# Fitting a minibinder to a Selenomonas head-tail connector protein

Let's begin with an arginine. It sits in a loop of our target, a head-tail connector protein from Selenomonas, beside a patch of leucine, phenylalanine and methionine, so charged and greasy surfaces are close neighbours here. Every structure and binding outcome we discuss is computed, and none is measured.

The target, possibly one domain of the full protein: MAVTLAQVKDYLRIDADHENALLGTFMAAADSYLVAAVDGFTDKLSDTDFASKADMVKLALVSEMYRNRDPSNDQRTSFPYYIQSMIAQLQYWGDVVTEENSS

Our starting minibinder, 66 residues long: SRKQAIEAIRKLKPEFRKNVDEILEELEKDDDDDDDDEIEEALEQLRLVTRAFNLTVIMILERALQ

Here is the predicted structure of the unmutated complex.
């Protein structure tokens, strides 16, 4: 994973330093989440196009963890569907399914 | 796999503890102790960290059940 704290802060437009530990935790959680959710995630990182996409998905995960301040979401058991969709793209990376209309 | 799931959870626990300690350590550096906003902010950060940890653990466990 090539995503740095500086890149996360730039992505979220965070200038302050008092949330660095929080963001570090989100980055570690996102890494663990992707390793669990995507079969062979670490092995697939050798494909630079996959790695670039994985970086974008990690940023989206960290952004969701950081921006969602709504306490009613504290009991969720899954991320929103748009996150799940991005992760599915990583899971089925390179699996072009002609049966699903490869148009 | 179950083995990968156990290993991932074991990796998460010390990282969670480390980041909680870092949050508290930053608050202690200011050592002003008269700013309730700093304490409230730390509690908010801990809430968000706990939520992120829970979502990650849930994913790990769900994949282990497959």
């Amino acid at each position: 994973m090539a995503v740095t704290l500086a890149q996360v802060k730039d992505y979220l437009r965070i200038d302050a330093d008092h949330e660095n530990a929080l963001l570090g935790t989100f980055m570690a959680a996102a890494d663990s989440y992707l390793v669990a959710a995507v079969d062979g995630f670490t092995d697939k990182l050798s494909d630079t196009d996959f790695a670039s996409k994985a970086d974008m998905v990690k940023l989206a995960l960290v952004s969701e963890m950081y921006r969602n301040r709504d306490p009613s979401n504290d009991q969720r058991t899954s991320f929103p569907y748009y996150i799940q969709s991005m992760i599915a793209q990583l899971q089925y990376w390179g699996d072009v399914v002609t049966e699903e209309n490869s148009s | 796999s179950r083995k990968q799931a156990i290993e991932a959870i074991r990796k998460l626990k010390p990282e969670f503890r480390k980041n909680v300690d870092e949050i508290l350590e930053e608050l202690e550096k200011d050592d002003d102790d008269d700013d309730d906003d700093e304490i409230e902010e730390a509690l908010e950060q801990l809430r968000l960290v706990t939520r992120a940890f829970n979502l990650t653990v849930i994913m790990i466990l769900e994949r282990a059940l497959q």

That arginine is the target's R69, and the binder's second helix runs past it, while the first helix reaches the target's T25 and A28. We build each mutant on the best design so far, which I'll call the baseline.

## E22Y and R47D

The complex with the E22Y, R47D mutant is predicted to hold together far less tightly than the baseline. The binder's E22, in helix 1, only grazes the target's A21. Its R47, in helix 2, hydrogen-bonds to the target's R69 backbone and forms a salt bridge with D74. The mutant has no reliable placement. An aspartate facing D74 could be repelled, but we can't separate the two substitutions.

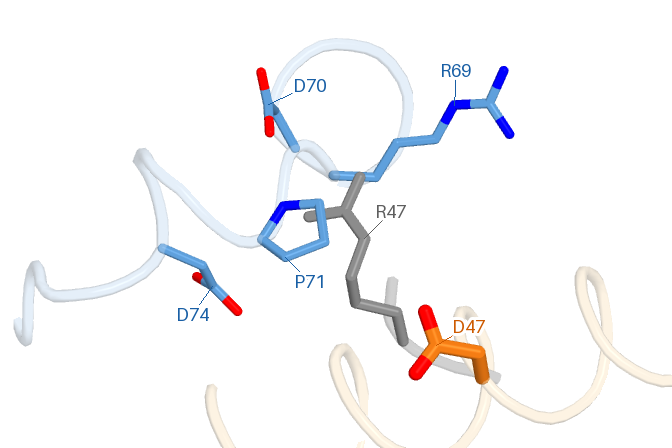
R47D near the target's R69, D70 and D74, with the old side chain gray, the new one orange and target residues blue. Throughout, dashed lines are the polar contacts of just the one model drawn; a bond that most other predictions lack is treated as absent in the text.

## E44L and R63I

For E44L with R63I, both in helix 2, predicted affinity falls. The binder's E44 pairs with the target's R69, whereas leucine finds no lasting partner. R63 hydrogen-bonds to the target's A36 and A37 backbone and pairs with D39; isoleucine instead rests against Y33, A36 and A37, and the binder moves. The new hydrophobic contacts may not repay the lost salt bridges.

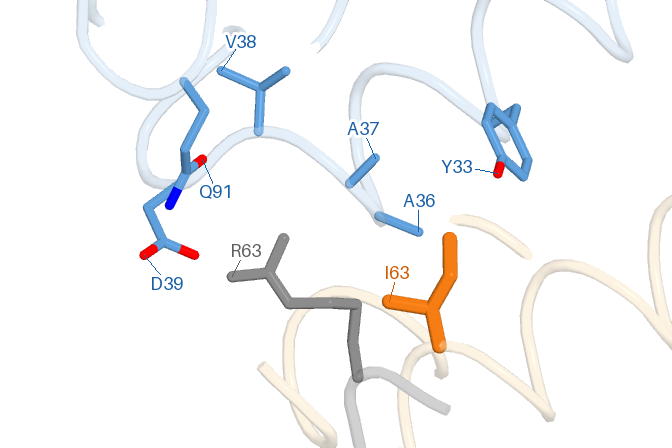
R63I beside the target's Y33, A36, A37 and D39.

## R47Q and R51M

R47Q with R51M likely makes a far looser binder. Both helix 2 arginines form salt bridges with the target's D74, and R51 also hydrogen-bonds to the backbone of the target's N68 and D70. Neither replacement is charged, and no convincing complex emerges. Perhaps this loop needs a positive partner, though neither substitution can take the blame alone.

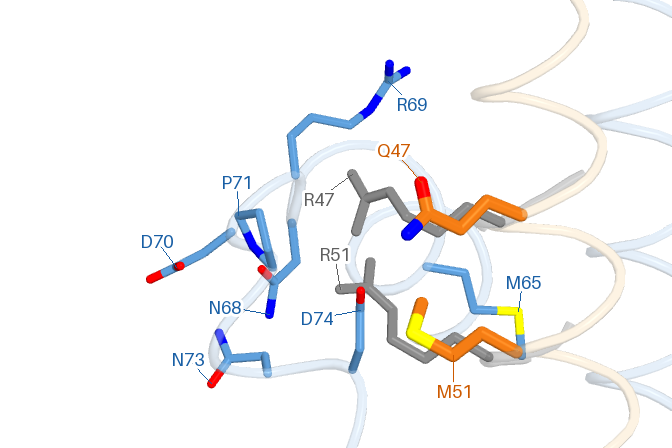
R47Q and R51M, laid onto the earlier design's pose, near the target's N68, R69, D70 and D74.

## E41D

With E41D, predicted binding worsens. This helix 2 side chain gets shorter, yet it still hydrogen-bonds to the target's H18 and still sits near the like charge of E19. Farther along, the binder's T56 loses touch with the target's S32. The local contacts don't explain the drop.

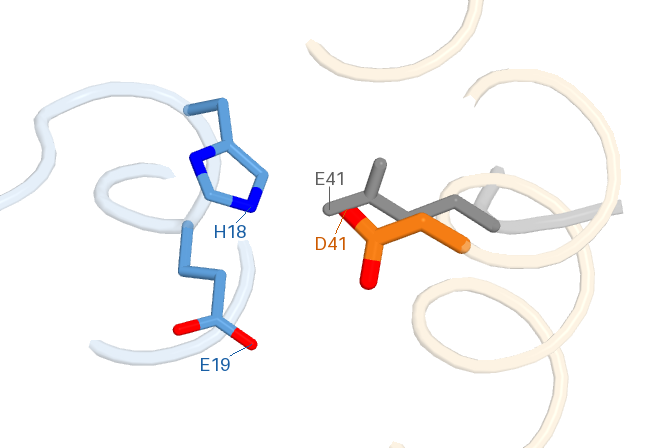
E41D beside the target's H18 and E19.

## L48K

The L48K mutant is predicted to bind far less tightly than the baseline. Look at where this helix 2 leucine sits: against the target's L22, F26 and R69. With lysine, we get no trustworthy arrangement of the two proteins. A positive charge is probably costly to bury among greasy side chains, especially next to an arginine.

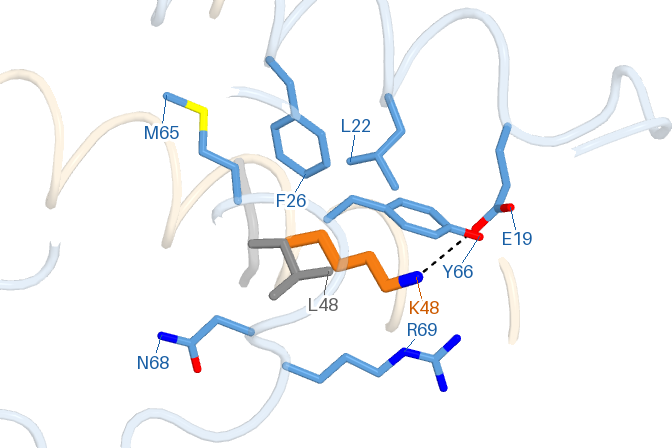
L48K among the target's L22, F26 and R69.

## E44R

For E44R, computed affinity drops steeply. We are reversing the helix 2 charge that pairs with the target's R69, and the mutant can't be placed with any confidence. The natural inference is that attraction has turned into repulsion.

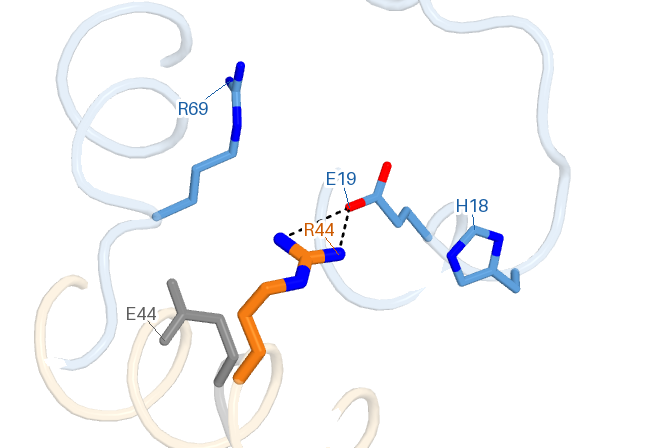
E44R near the target's H18, E19 and R69.

## Q45N

Q45N likely leaves the binder much looser than the baseline. In helix 2, the glutamine hydrogen-bonds to the target's H18 backbone and leans on L22. Asparagine offers the same amide on a shorter arm, yet no dependable complex appears. That leaves us no new contacts from which to read a cause.

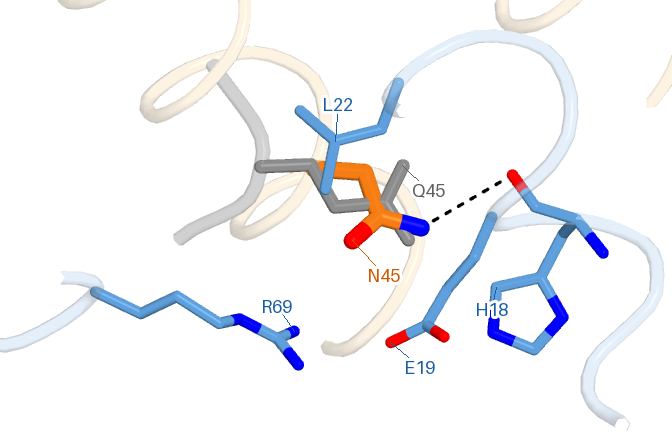
Q45N near the target's H18, E19 and L22.

## R51Q

Modelled binding weakens with R51Q. The helix 2 arginine reaches the target's N68 and D70 backbone and the charge of D74, while glutamine only brushes D70 and P71. The binder repositions, gaining helix 1 contacts but losing the salt bridge from its E44 to the target's R69. Arginine's reach and charge seem to help hold this loop.

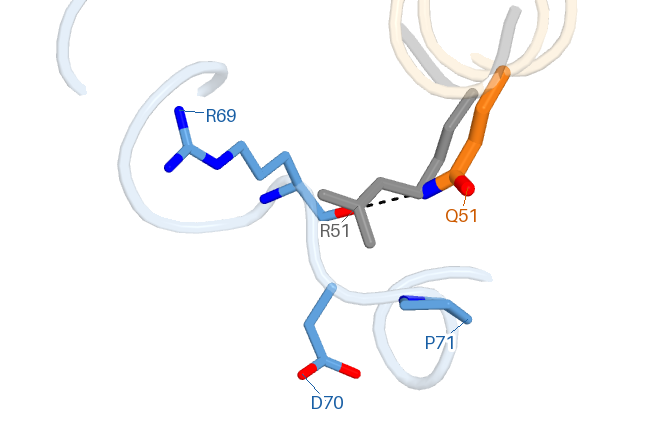
R51Q near the target's R69, D70 and P71, with the old binder laid onto the new pose.

## E26R

The E26R mutant is predicted to bind more tightly than the baseline. This helix 1 glutamate has no consistent partner, and the arginine just skims the target's H18. Meanwhile the binder's R51 trades a hydrogen bond to the target's D70 backbone for one to M65. Less negative charge near the target's acidic E19 might help, but the contacts offer little explanation. We carry E26R forward.

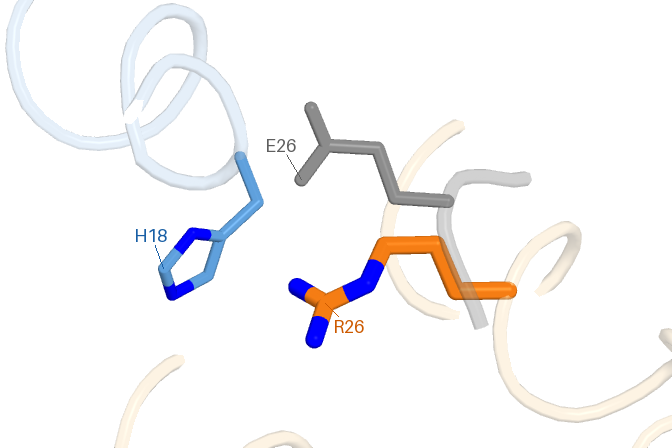
E26R near the target's H18, with the old binder laid onto the new pose.

## E44R on the E26R baseline

For E44R in this background, predicted affinity is sharply reduced. The arginine gives up the glutamate's salt bridge to the target's R69 and forms one with E19. The binder's R47 also loses the target's D74, and its L48 leaves F26 while gaining L22. So a new salt bridge apparently can't stand in for the one that ties helix 2 to the loop.

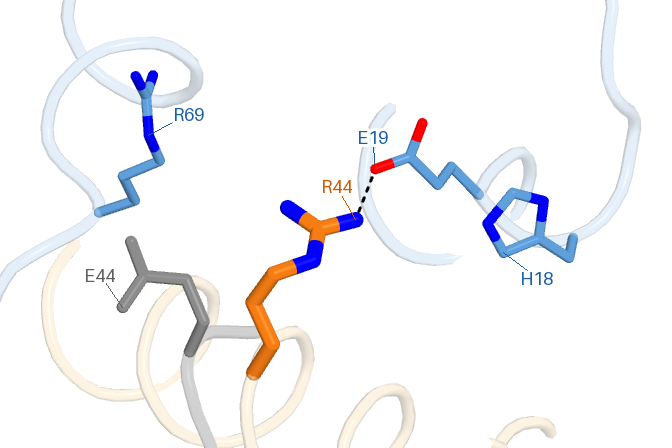
E44R with the target's H18, E19 and R69.

## Q45Y

Q45Y likely loosens binding. In this baseline, the helix 2 glutamine simply lies against the target's L22. Tyrosine keeps that contact and adds hydrogen bonds to H18 and E19. However, the binder's N19 stops nestling against the target's T25, and its R51 loses the bond to M65. The large ring may gain locally while disturbing the fit elsewhere.

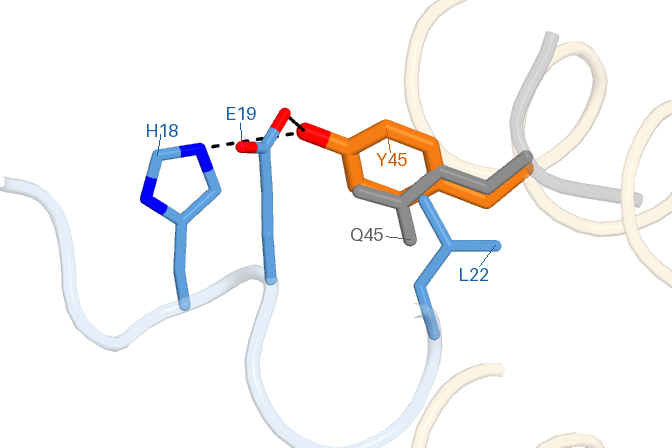
Q45Y beside the target's H18, E19 and L22.

## Q45N and V49A

With Q45N and V49A together, predicted binding improves greatly. These residues are a turn apart in helix 2. The asparagine keeps contact with the target's L22 and hydrogen-bonds to the H18 backbone, while position 49 goes from valine against L22 to alanine against T25. Helix 1 gains too: the binder's A8 meets the target's S32, and its F16 meets T25.

Smaller side chains may let both helices settle closer. But remember that Q45N alone fared very badly in the starting design, and we haven't seen V49A alone, so the credit goes to the pair in this background. Both join E26R in the baseline.

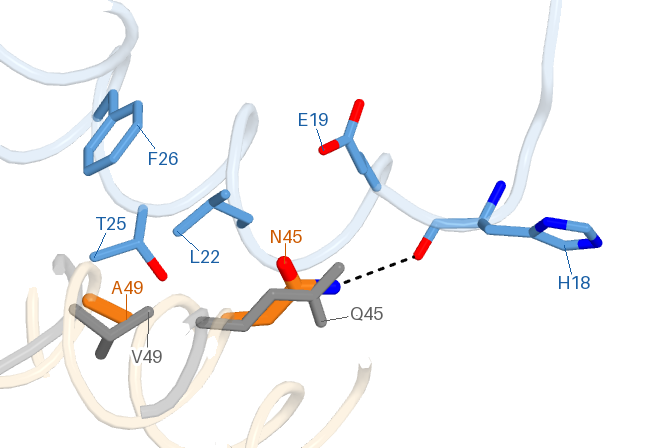
Q45N and V49A beside the target's H18, L22 and T25.

## E15P and R51F

The complex carrying E15P and R51F is predicted to be far weaker than the baseline. In helix 1, E15 makes a backbone hydrogen bond with the target's T25 and touches A28; in helix 2, R51 holds the target's N68, D70 and D74. The mutant finds no credible binding position. Proline can distort a helix, and phenylalanine can't replace arginine's polar bonds, so either could be responsible.

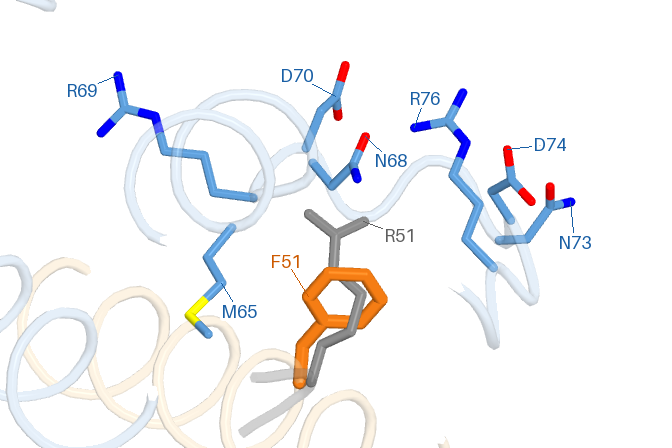
R51F near the target's N68, D70 and D74.

## R47L

For R47L, expected affinity falls a long way. By now this helix 2 arginine makes only glancing contact with the target's D74, and leucine has no stable partner. Yet the binder shifts, losing hydrogen bonds from its E15, N19 and R51 to the target's T25, L22 and N68, respectively. So faint a contact hardly explains this, although the positive charge may help orient the binder.

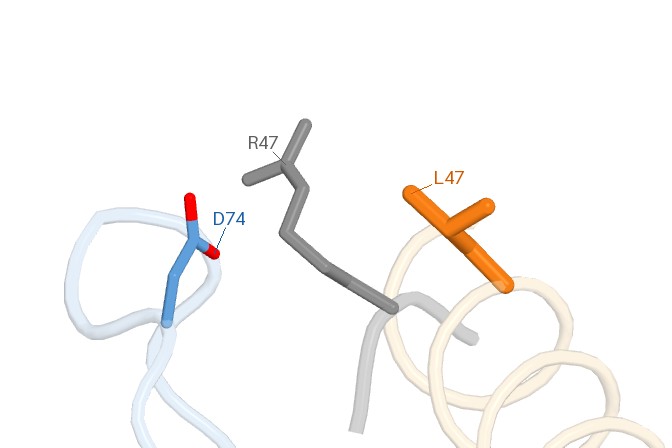
R47L near the target's D74.

## L12E and R47K

L12E with R47K likely gives a much weaker binder. The helix 1 leucine covers the target's A28 and A29, and R47 in helix 2 lightly touches D74. No well-defined complex survives. Glutamate seems a poor match for a surface of methyl groups, but since R47K comes with it, we can't tell whether lysine is tolerated.

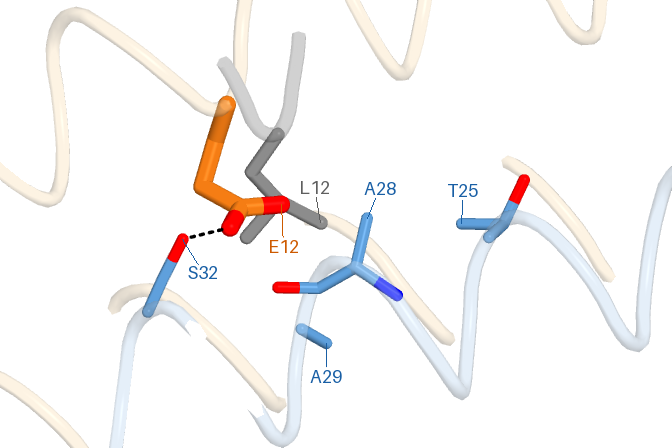
L12E near the target's T25, A28, A29 and S32.

## E41D on the E26R, Q45N, V49A baseline

With E41D here, predicted binding holds about level. The helix 2 glutamate now scarcely reaches the target's H18, and aspartate makes no persistent contact, while the binder's R51 picks up a bond to the target's M65 backbone. Unlike in the starting design, shortening costs little, perhaps because this position has become peripheral. We keep the glutamate.

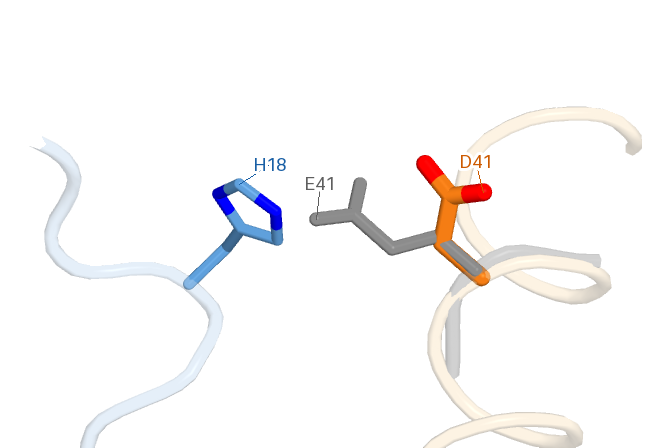
E41D near the target's H18.

## A52V

The A52V mutant is predicted to bind far less tightly than the baseline. Alanine and valine, here in helix 2, both touch the target's F26 and M65, so the partners alone don't explain it. My inference is that the space fits a methyl group and little more; valine is also less comfortable in a helix.

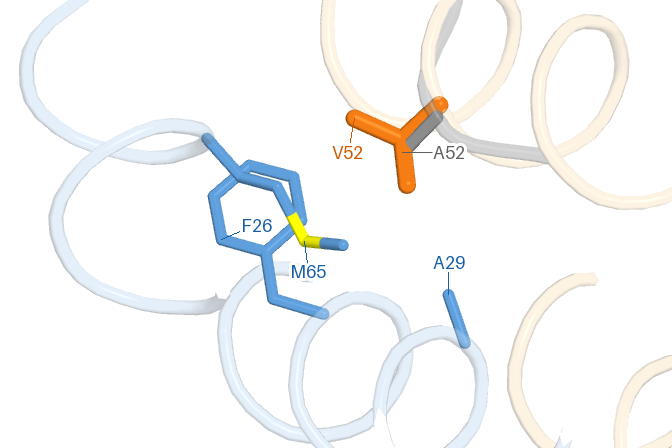
A52V beside the target's F26, A29 and M65.

## A49T

For A49T, computed affinity declines sharply. The helix 2 alanine sits snugly against the target's T25, whereas threonine makes only marginal contact with L22 and T25. The binder's I58 regains the target's T77, evidently without compensating. Threonine branches like the valine we had here earlier, which suggests that a small, unbranched side chain suits this spot.

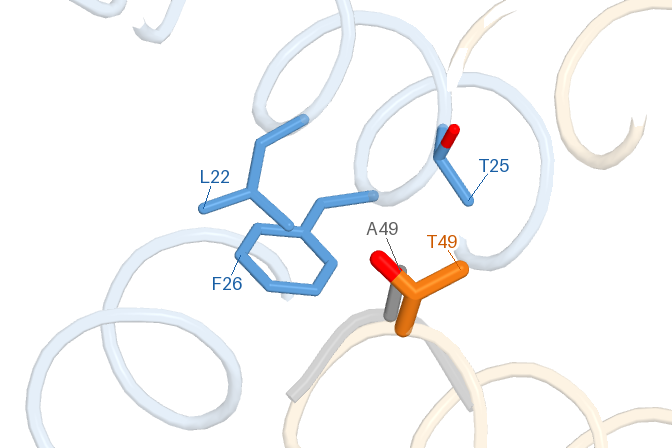
A49T beside the target's L22, T25 and F26.

## What this target wants from a binder

Our best design carries E26R, Q45N and V49A. It is predicted to bind far better than the start, with a confidently modelled interface.

Here is its sequence: SRKQAIEAIRKLKPEFRKNVDEILERLEKDDDDDDDDEIEEALENLRLATRAFNLTVIMILERALQ

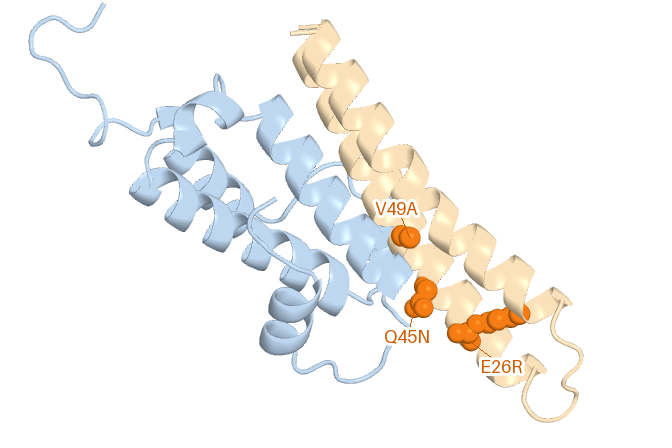
The final complex, with the target pale blue, the binder pale orange and the side chains that differ from the start as orange spheres.

The predictions favor a close-fitting, nonpolar centre. The binder's L48 lies against the target's L22 and F26, with small alanines at 49 and 52 facing T25, F26 and M65. The binder's L55, T56, M59 and I60 extend that surface to the target's R76–F79 loop and the helix around Y33, although we never varied them. From helix 1, A8, L12, E15, F16 and N19 line the target's helix from A21 to S32.

Around that centre, the predictions favor matched polar groups: glutamate at binder position 44 for the target's R69, and arginine at 51 for D74 and the nearby backbone. Arginine is also favored at binder positions 26 and 47, for reasons the contacts leave unclear. Asparagine at 45, reaching the target's H18 backbone, is favored only in the company of R26 and A49.

Finally, the predictions argue against lysine at binder position 48, a positive charge at 44, a bulky ring at 45, branched side chains at 49 or 52, and giving up the arginines at 47 and 51.